Student: What surface does this nanobody cover on its target, a bacterial YlxR family protein?

The target sequence is MEKTTPLRTCIACRRKENRTTLLRIARDTDGRLGLWKGSGRSAYCHPTAACFEAALGKGRLERALRGPVTPPEREALKTEIVCQLR

The starting nanobody is QVQLVESGGGSAQPGGSLRLSCAVSGSGLIILLMGWFRQAPGKQRELVARIIIIISLTNYADSVKGRFTISRDNGWNTVYLQSNSLKPEDSAVYYCNVFMAPNFYSPRYDYWGQGTQVTVSS

Folding the sequences together gives this model.
């Protein structure tokens, strides 16, 4: 059975994938960077070391989210990923 | 279907080294976590070392820090445990463990190897 899902582009490798296969990164209503929580502009990347590391490189998240992204925010995102895998 | 092939166990002298490996195969799933647990007779299974693949984060049990190193081969889905400065208290059955899923948000599948004995003589 085929399932149609919107395609999104990985900000690291630029390949298009079904949205459900990608990490979805966004700012919440308080402006906090993290995994998407129901609203806000999203950035997408493959859940792989290579793509995630590249996505955290300068400019990638900033362009996708249209705003500055600080080193502490990048570290908090990693912490959230750890929590989701526990 | 997922298969885990463990190797590298055996006997060592105190102060010696062993290198454990676990090759993981399977299609359609991504590996989220890879690691090693161990269980000595009469004890509960305990985490030895783990790597969270997406962020390349390693965790070690306090009892092995500085002596054991977990690593992986990106191209072949193989995880290694380099176990140096072995002590008799490291004697246990060591189990390879992986969490895999179709994607990050899907339910995870938890796979375990059959275990390999490590024995450090006194």

Tutor: It covers a largely hydrophobic patch, including target L23, L35, P47, F52, I81, V82 and L85, using all three binding loops, CDR1 to CDR3. Numbering runs sequentially along each chain, without an antibody scheme. All structures and binding outcomes here are computer predictions, not measurements. Each mutant is compared with the parent sequence, meaning the best design so far.

Student: What does L57K+Y105R do? Binder L57 grazes target V82, and Y105 in CDR3 hydrogen-bonds to the backbone of target R24.

Tutor: It is predicted to diminish binding sharply, leaving no reliable bound structure. Losing the tyrosine's hydrogen bond may matter, though the two changes cannot be separated.

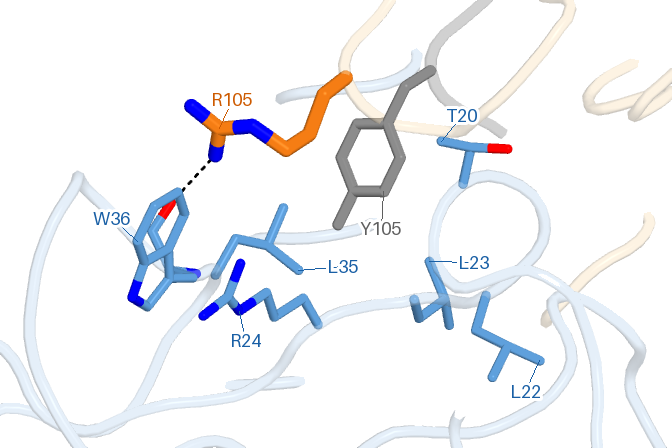
Binder Y105R near target L23, R24 and L35, with the old side chain gray, the new one orange and target residues blue. Each close-up shows one of several predicted models, with close polar atoms joined by dashes; some don't hold up in repeat predictions, and the text doesn't count them.

Student: And I55K+Y105F? Besides that same tyrosine, it changes I55 in CDR2, which rests against target F52, K78 and I81.

Tutor: Predicted binding is greatly diminished, and the nanobody's placement becomes uncertain. Phenylalanine lacks tyrosine's hydroxyl, while lysine brings charge to a greasy site beside another lysine. Either could be responsible.

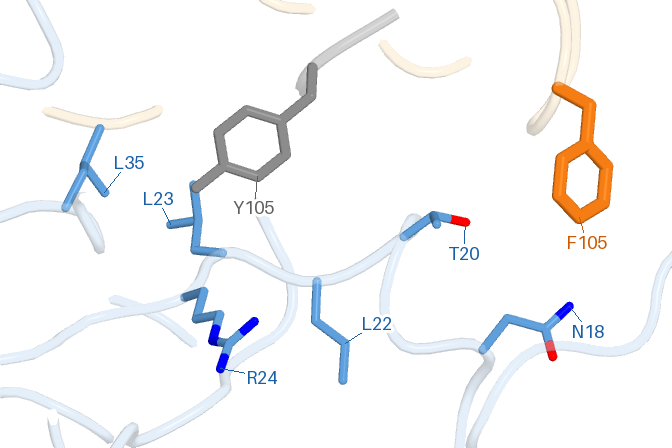
Y105F, overlaid on the parent's pose, near target T20, L23 and R24.

Student: What about N103L+Y105R+R108P? Binder N103 leans on target T20, while Y105 and R108 hydrogen-bond to the target backbone at R24 and Q84.

Tutor: This mutant is expected to diminish binding severely, and no trustworthy complex emerges. It replaces both hydrogen-bonding side chains, and proline may also distort CDR3.

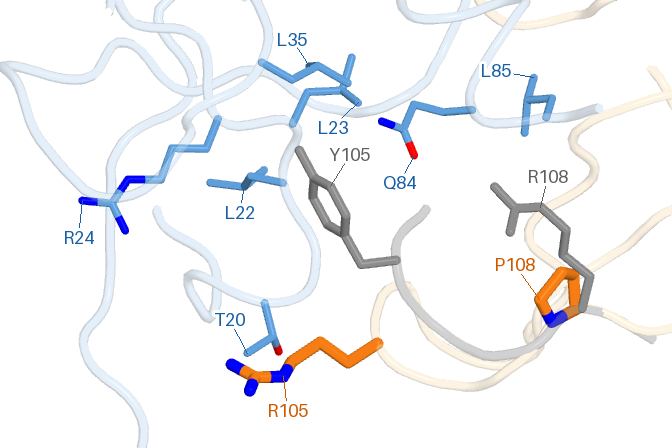
Y105R and R108P, overlaid on the parent's pose, with target R24, Q84 and L85.

Student: In L33N+F104I, binder L33 only brushes target L85, whereas F104 nestles among target L23, L35, I81, Q84 and L85. What happens?

Tutor: The pair is predicted to diminish binding. Binder N33 grazes target R86. I104 touches target L23 and P47 and makes a backbone-to-backbone hydrogen bond with target T20, while binder I55 shifts from target I81 to V82. Isoleucine probably cannot span the pocket as the ring does.

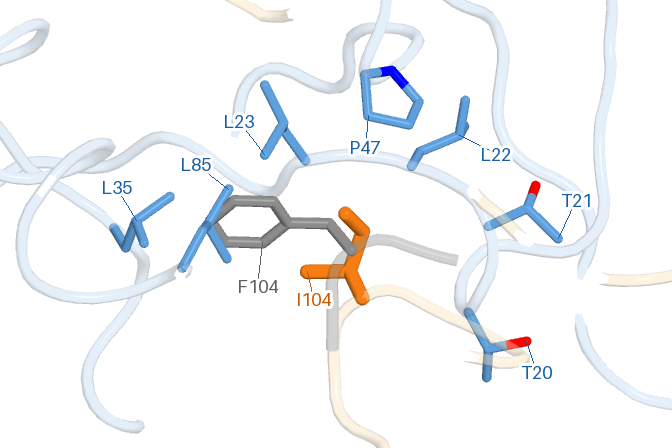
F104I among target T20, L23, L35, P47 and L85.

Student: How does S56I+F104Y fare? It changes that ring along with binder S56, which skims target A49.

Tutor: Modelled binding is far weaker, with no dependable pose. Burying a hydroxyl in a hydrophobic pocket could be costly, although S56I may contribute.

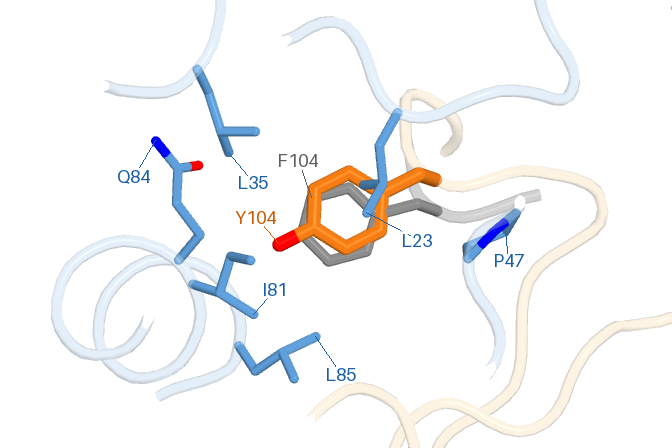
F104Y among target L23, L35, I81 and L85.

Student: Take L32P+I54V. Binder L32 lies against target L85, and binder I54 against target P47 and F52.

Tutor: These changes are predicted to diminish binding greatly, and the contacts become unreliable. Proline might bend CDR1, and valine offers less surface for packing.

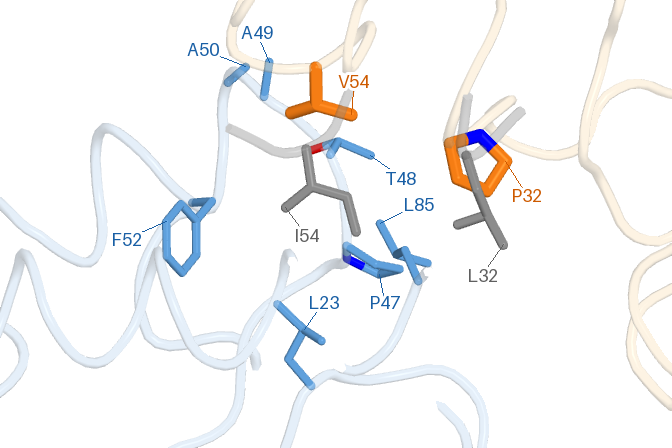
I54V and L32P, overlaid on the parent's pose, with target P47, F52 and L85.

Student: What follows from I52D+R108L? Binder I52 contacts target V82, and R108 bonds to the backbone of target Q84.

Tutor: Computed binding falls steeply, with no convincing placement. Aspartate puts charge against a nonpolar residue, and leucine's side chain cannot hydrogen-bond, so both are plausible causes.

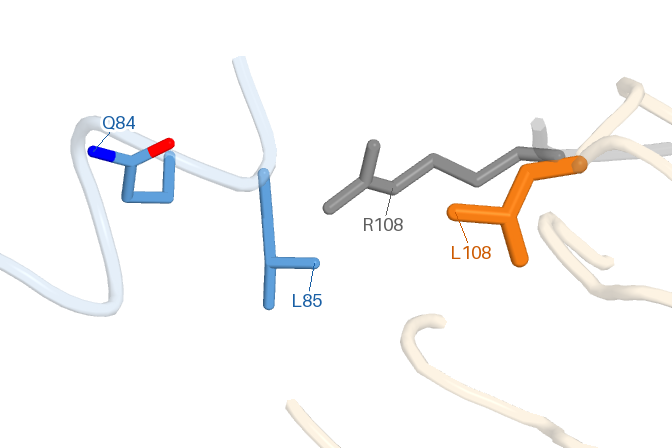
R108L, overlaid on the parent's pose, beside target Q84 and L85.

Student: And I54W+N103W+Y105E? The original residues meet target P47 and F52, T20, and the R24 backbone, respectively.

Tutor: Binding is predicted to diminish drastically, and the pose is again uncertain. The tryptophans may crowd the interface. Every mutant replacing binder Y105 fares this way, which suggests it matters, though it never changes alone.

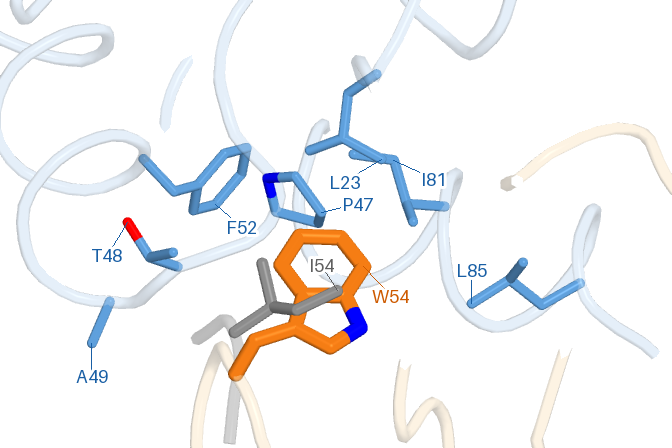
I54W near target P47, F52 and I81.

Student: What of I53M+N103R? Binder I53 lightly touches target A49, and N103 sits against target T20.

Tutor: Predicted binding is essentially unchanged, so the starting design remains the parent sequence. Both new residues keep the old contacts, suggesting that these positions have room for longer side chains.

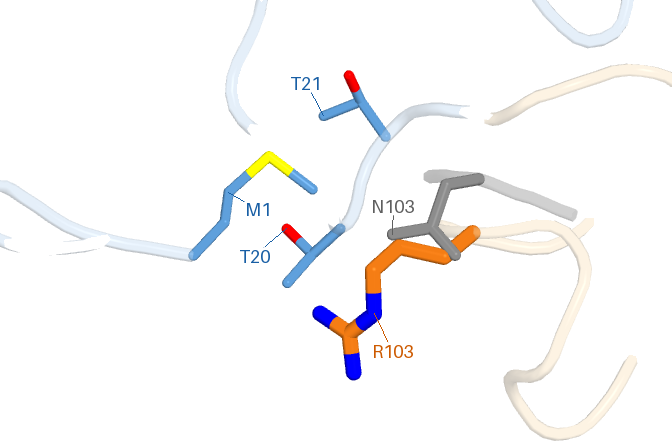
N103R beside target T20 and T21.

Student: How about L33K+I53V? These binder residues just graze target L85 and A49, respectively.

Tutor: This mutant is predicted to boost binding and becomes the parent sequence. Binder K33 hydrogen-bonds to the backbone of target L85, while V53 still only grazes target A49. Lysine's long reach and donor group offer the likelier explanation, though neither change is isolated.

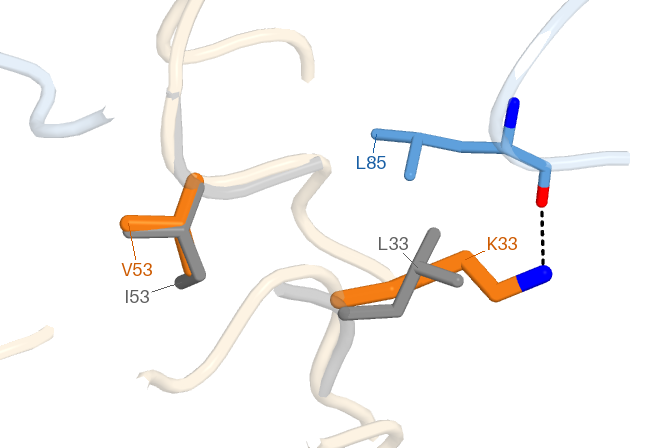
L33K and I53V with target L85.

Student: What does S56K+F99L+R108K do? Binder S56 skims target A49, F99 rests on target L85, and R108 bonds to the backbone of target Q84.

Tutor: It boosts predicted binding, and all three changes carry forward. Binder K56 lies against target A49 and forms a salt bridge with target E53. L99 and K108 both contact target L85, and binder I54 picks up target L23. The new charge pair and packing may outweigh the lost hydrogen bond.

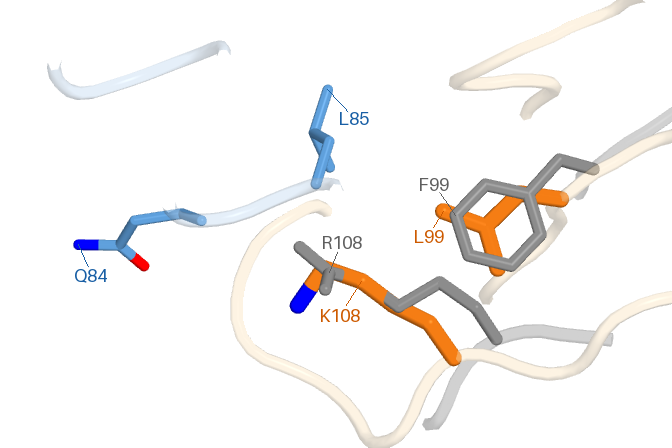
R108K and F99L beside target Q84 and L85.

Student: Consider R50F+V53I+I55L. Binder R50 has no consistent partner, V53 brushes target A49, and I55 meets target F52, K78 and I81.

Tutor: Expected binding stays about level, so the parent sequence is kept. The contacts stay the same too, as seems reasonable for two conservative swaps and a change off the contact surface.

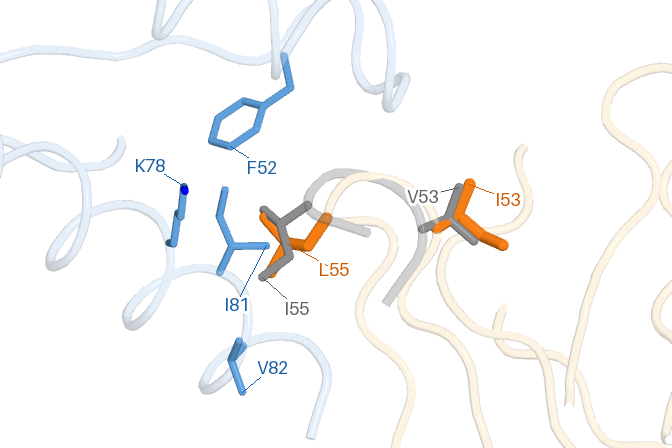
I55L and V53I with target F52, K78 and I81.

Student: And L32M+K33N+L57T? Binder L32 and K33 both press on target L85, K33 also bonds to its backbone, and L57 grazes target V82.

Tutor: Together they are predicted to diminish binding. Binder M32 keeps its contact, but N33 hardly reaches target L85 and T57 has no stable partner. Binder N103 also loses a hydrogen bond that it makes to the target T20 backbone in the parent. Asparagine is probably too short to stand in for lysine.

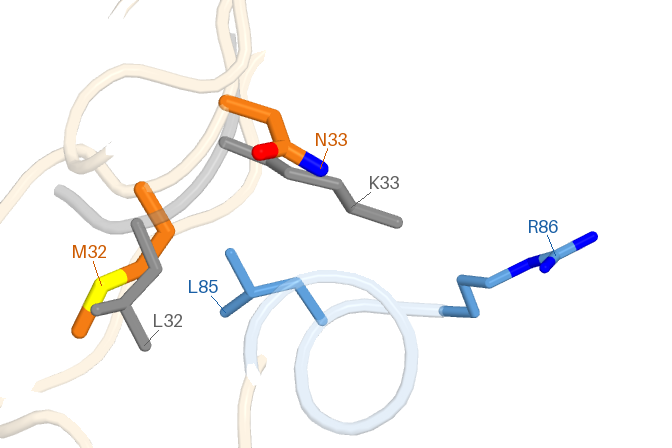
K33N and L32M beside target L85 and R86.

Student: What about K33P+K108P? Both lysines touch target L85, with K33 supplying that hydrogen bond.

Tutor: Modelled binding is severely diminished, without a credible pose. Proline cannot donate the bond, and its rigid backbone could reshape either loop.

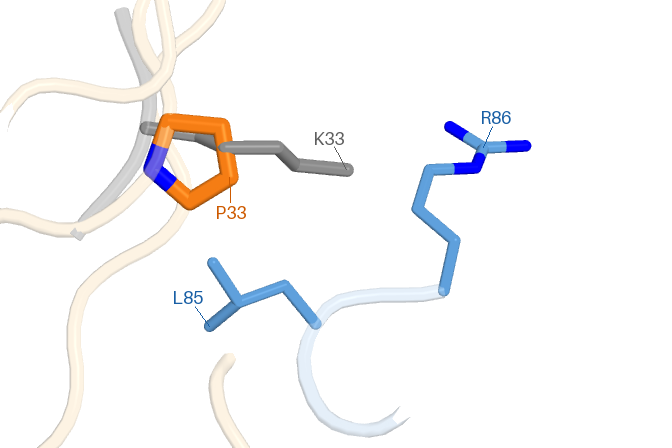
K33P beside target L85 and R86.

Student: How does I30L+I55V fare? Binder I30 touches target P47, and I55 sits against target F52, K78 and I81.

Tutor: A boost in binding is predicted, making this the parent sequence. Both new residues keep those partners. Binder I54 trades target L23 for I81, and binder N103 loses its packing and hydrogen bond with target T20. These contacts do not clearly explain the gain.

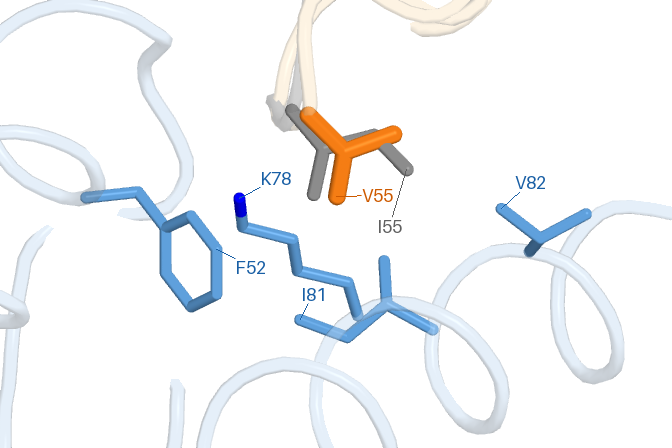
I55V against target F52, K78 and I81.

Student: And I52V+L57H? Binder I52 rests on target V82, which L57 only brushes.

Tutor: Predicted binding hardly moves, and neither change is kept. Binder V52 and H57 both pack against target V82. Binder K33 gains packing with target L85, while F104 loses target I81, so the gains and losses may cancel.

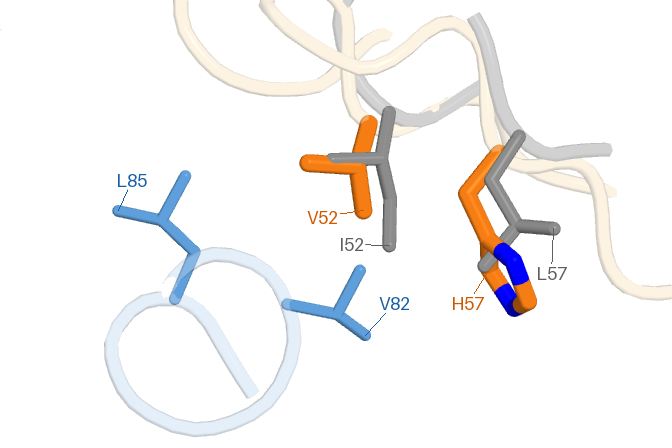
I52V and L57H near target V82 and L85.

Student: What does L32I+N103Y do? Binder L32 contacts target L85, and N103 now just skims target T20 and T21.

Tutor: It is predicted to diminish binding. Binder I32 retains target L85 and Y103 settles against target T20 and T21, but binder I54 loses target I81. The added ring or altered branching may shift the central packing, so new contacts need not mean an improvement.

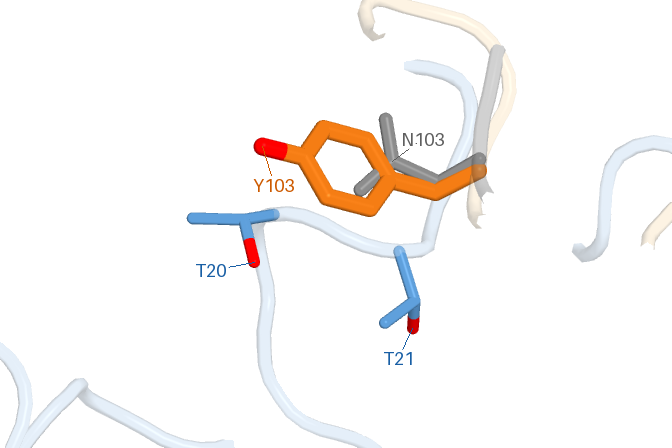
N103Y beside target T20 and T21.

Student: Which design comes out best overall?

Tutor: The one carrying I30L+L33K+I53V+I55V+S56K+F99L+R108K, which is predicted to bind far better than the start, with a confidently modelled interface.

Its sequence is QVQLVESGGGSAQPGGSLRLSCAVSGSGLLILKMGWFRQAPGKQRELVARIIVIVKLTNYADSVKGRFTISRDNGWNTVYLQSNSLKPEDSAVYYCNVLMAPNFYSPKYDYWGQGTQVTVSS

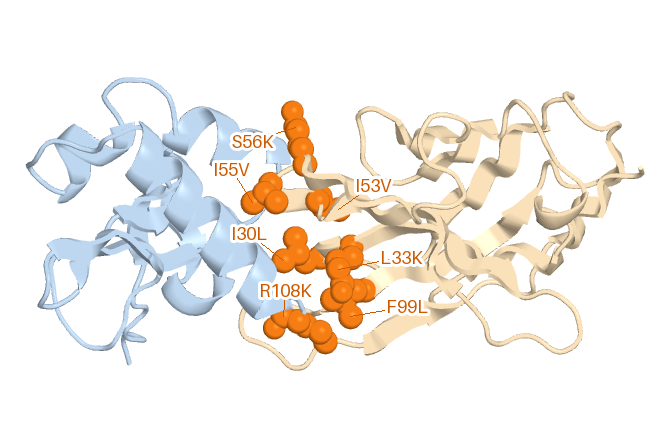
The whole final complex, with the target pale blue, the binder pale orange and side chains that differ from the start as orange spheres.

Student: So what does this target want from a binder?

Tutor: The predictions favor a hydrophobic core, although the role of each residue is an inference because the changes come in groups. Binder F104 fills the pocket lined by target L23, L35, P47, I81, Q84 and L85. Aliphatic side chains at binder 52, 54 and 55 cover target P47, F52, K78, I81 and V82, while leucines at binder 30 and 32 meet target P47 and L85. Binder K108 adds packing on target L85, and framework W76 on target A49.

Around that core, they favor polar groups that reach a partner: binder Y105 to the target R24 backbone, binder K33 to the target L85 backbone, and binder K56 to target E53. Binder positions 50 and 53 appear more tolerant.

They argue against replacing binder F104 or Y105, shortening K33, putting charge at 52 or 55, adding great bulk at 54, or placing proline at 32, 33 or 108.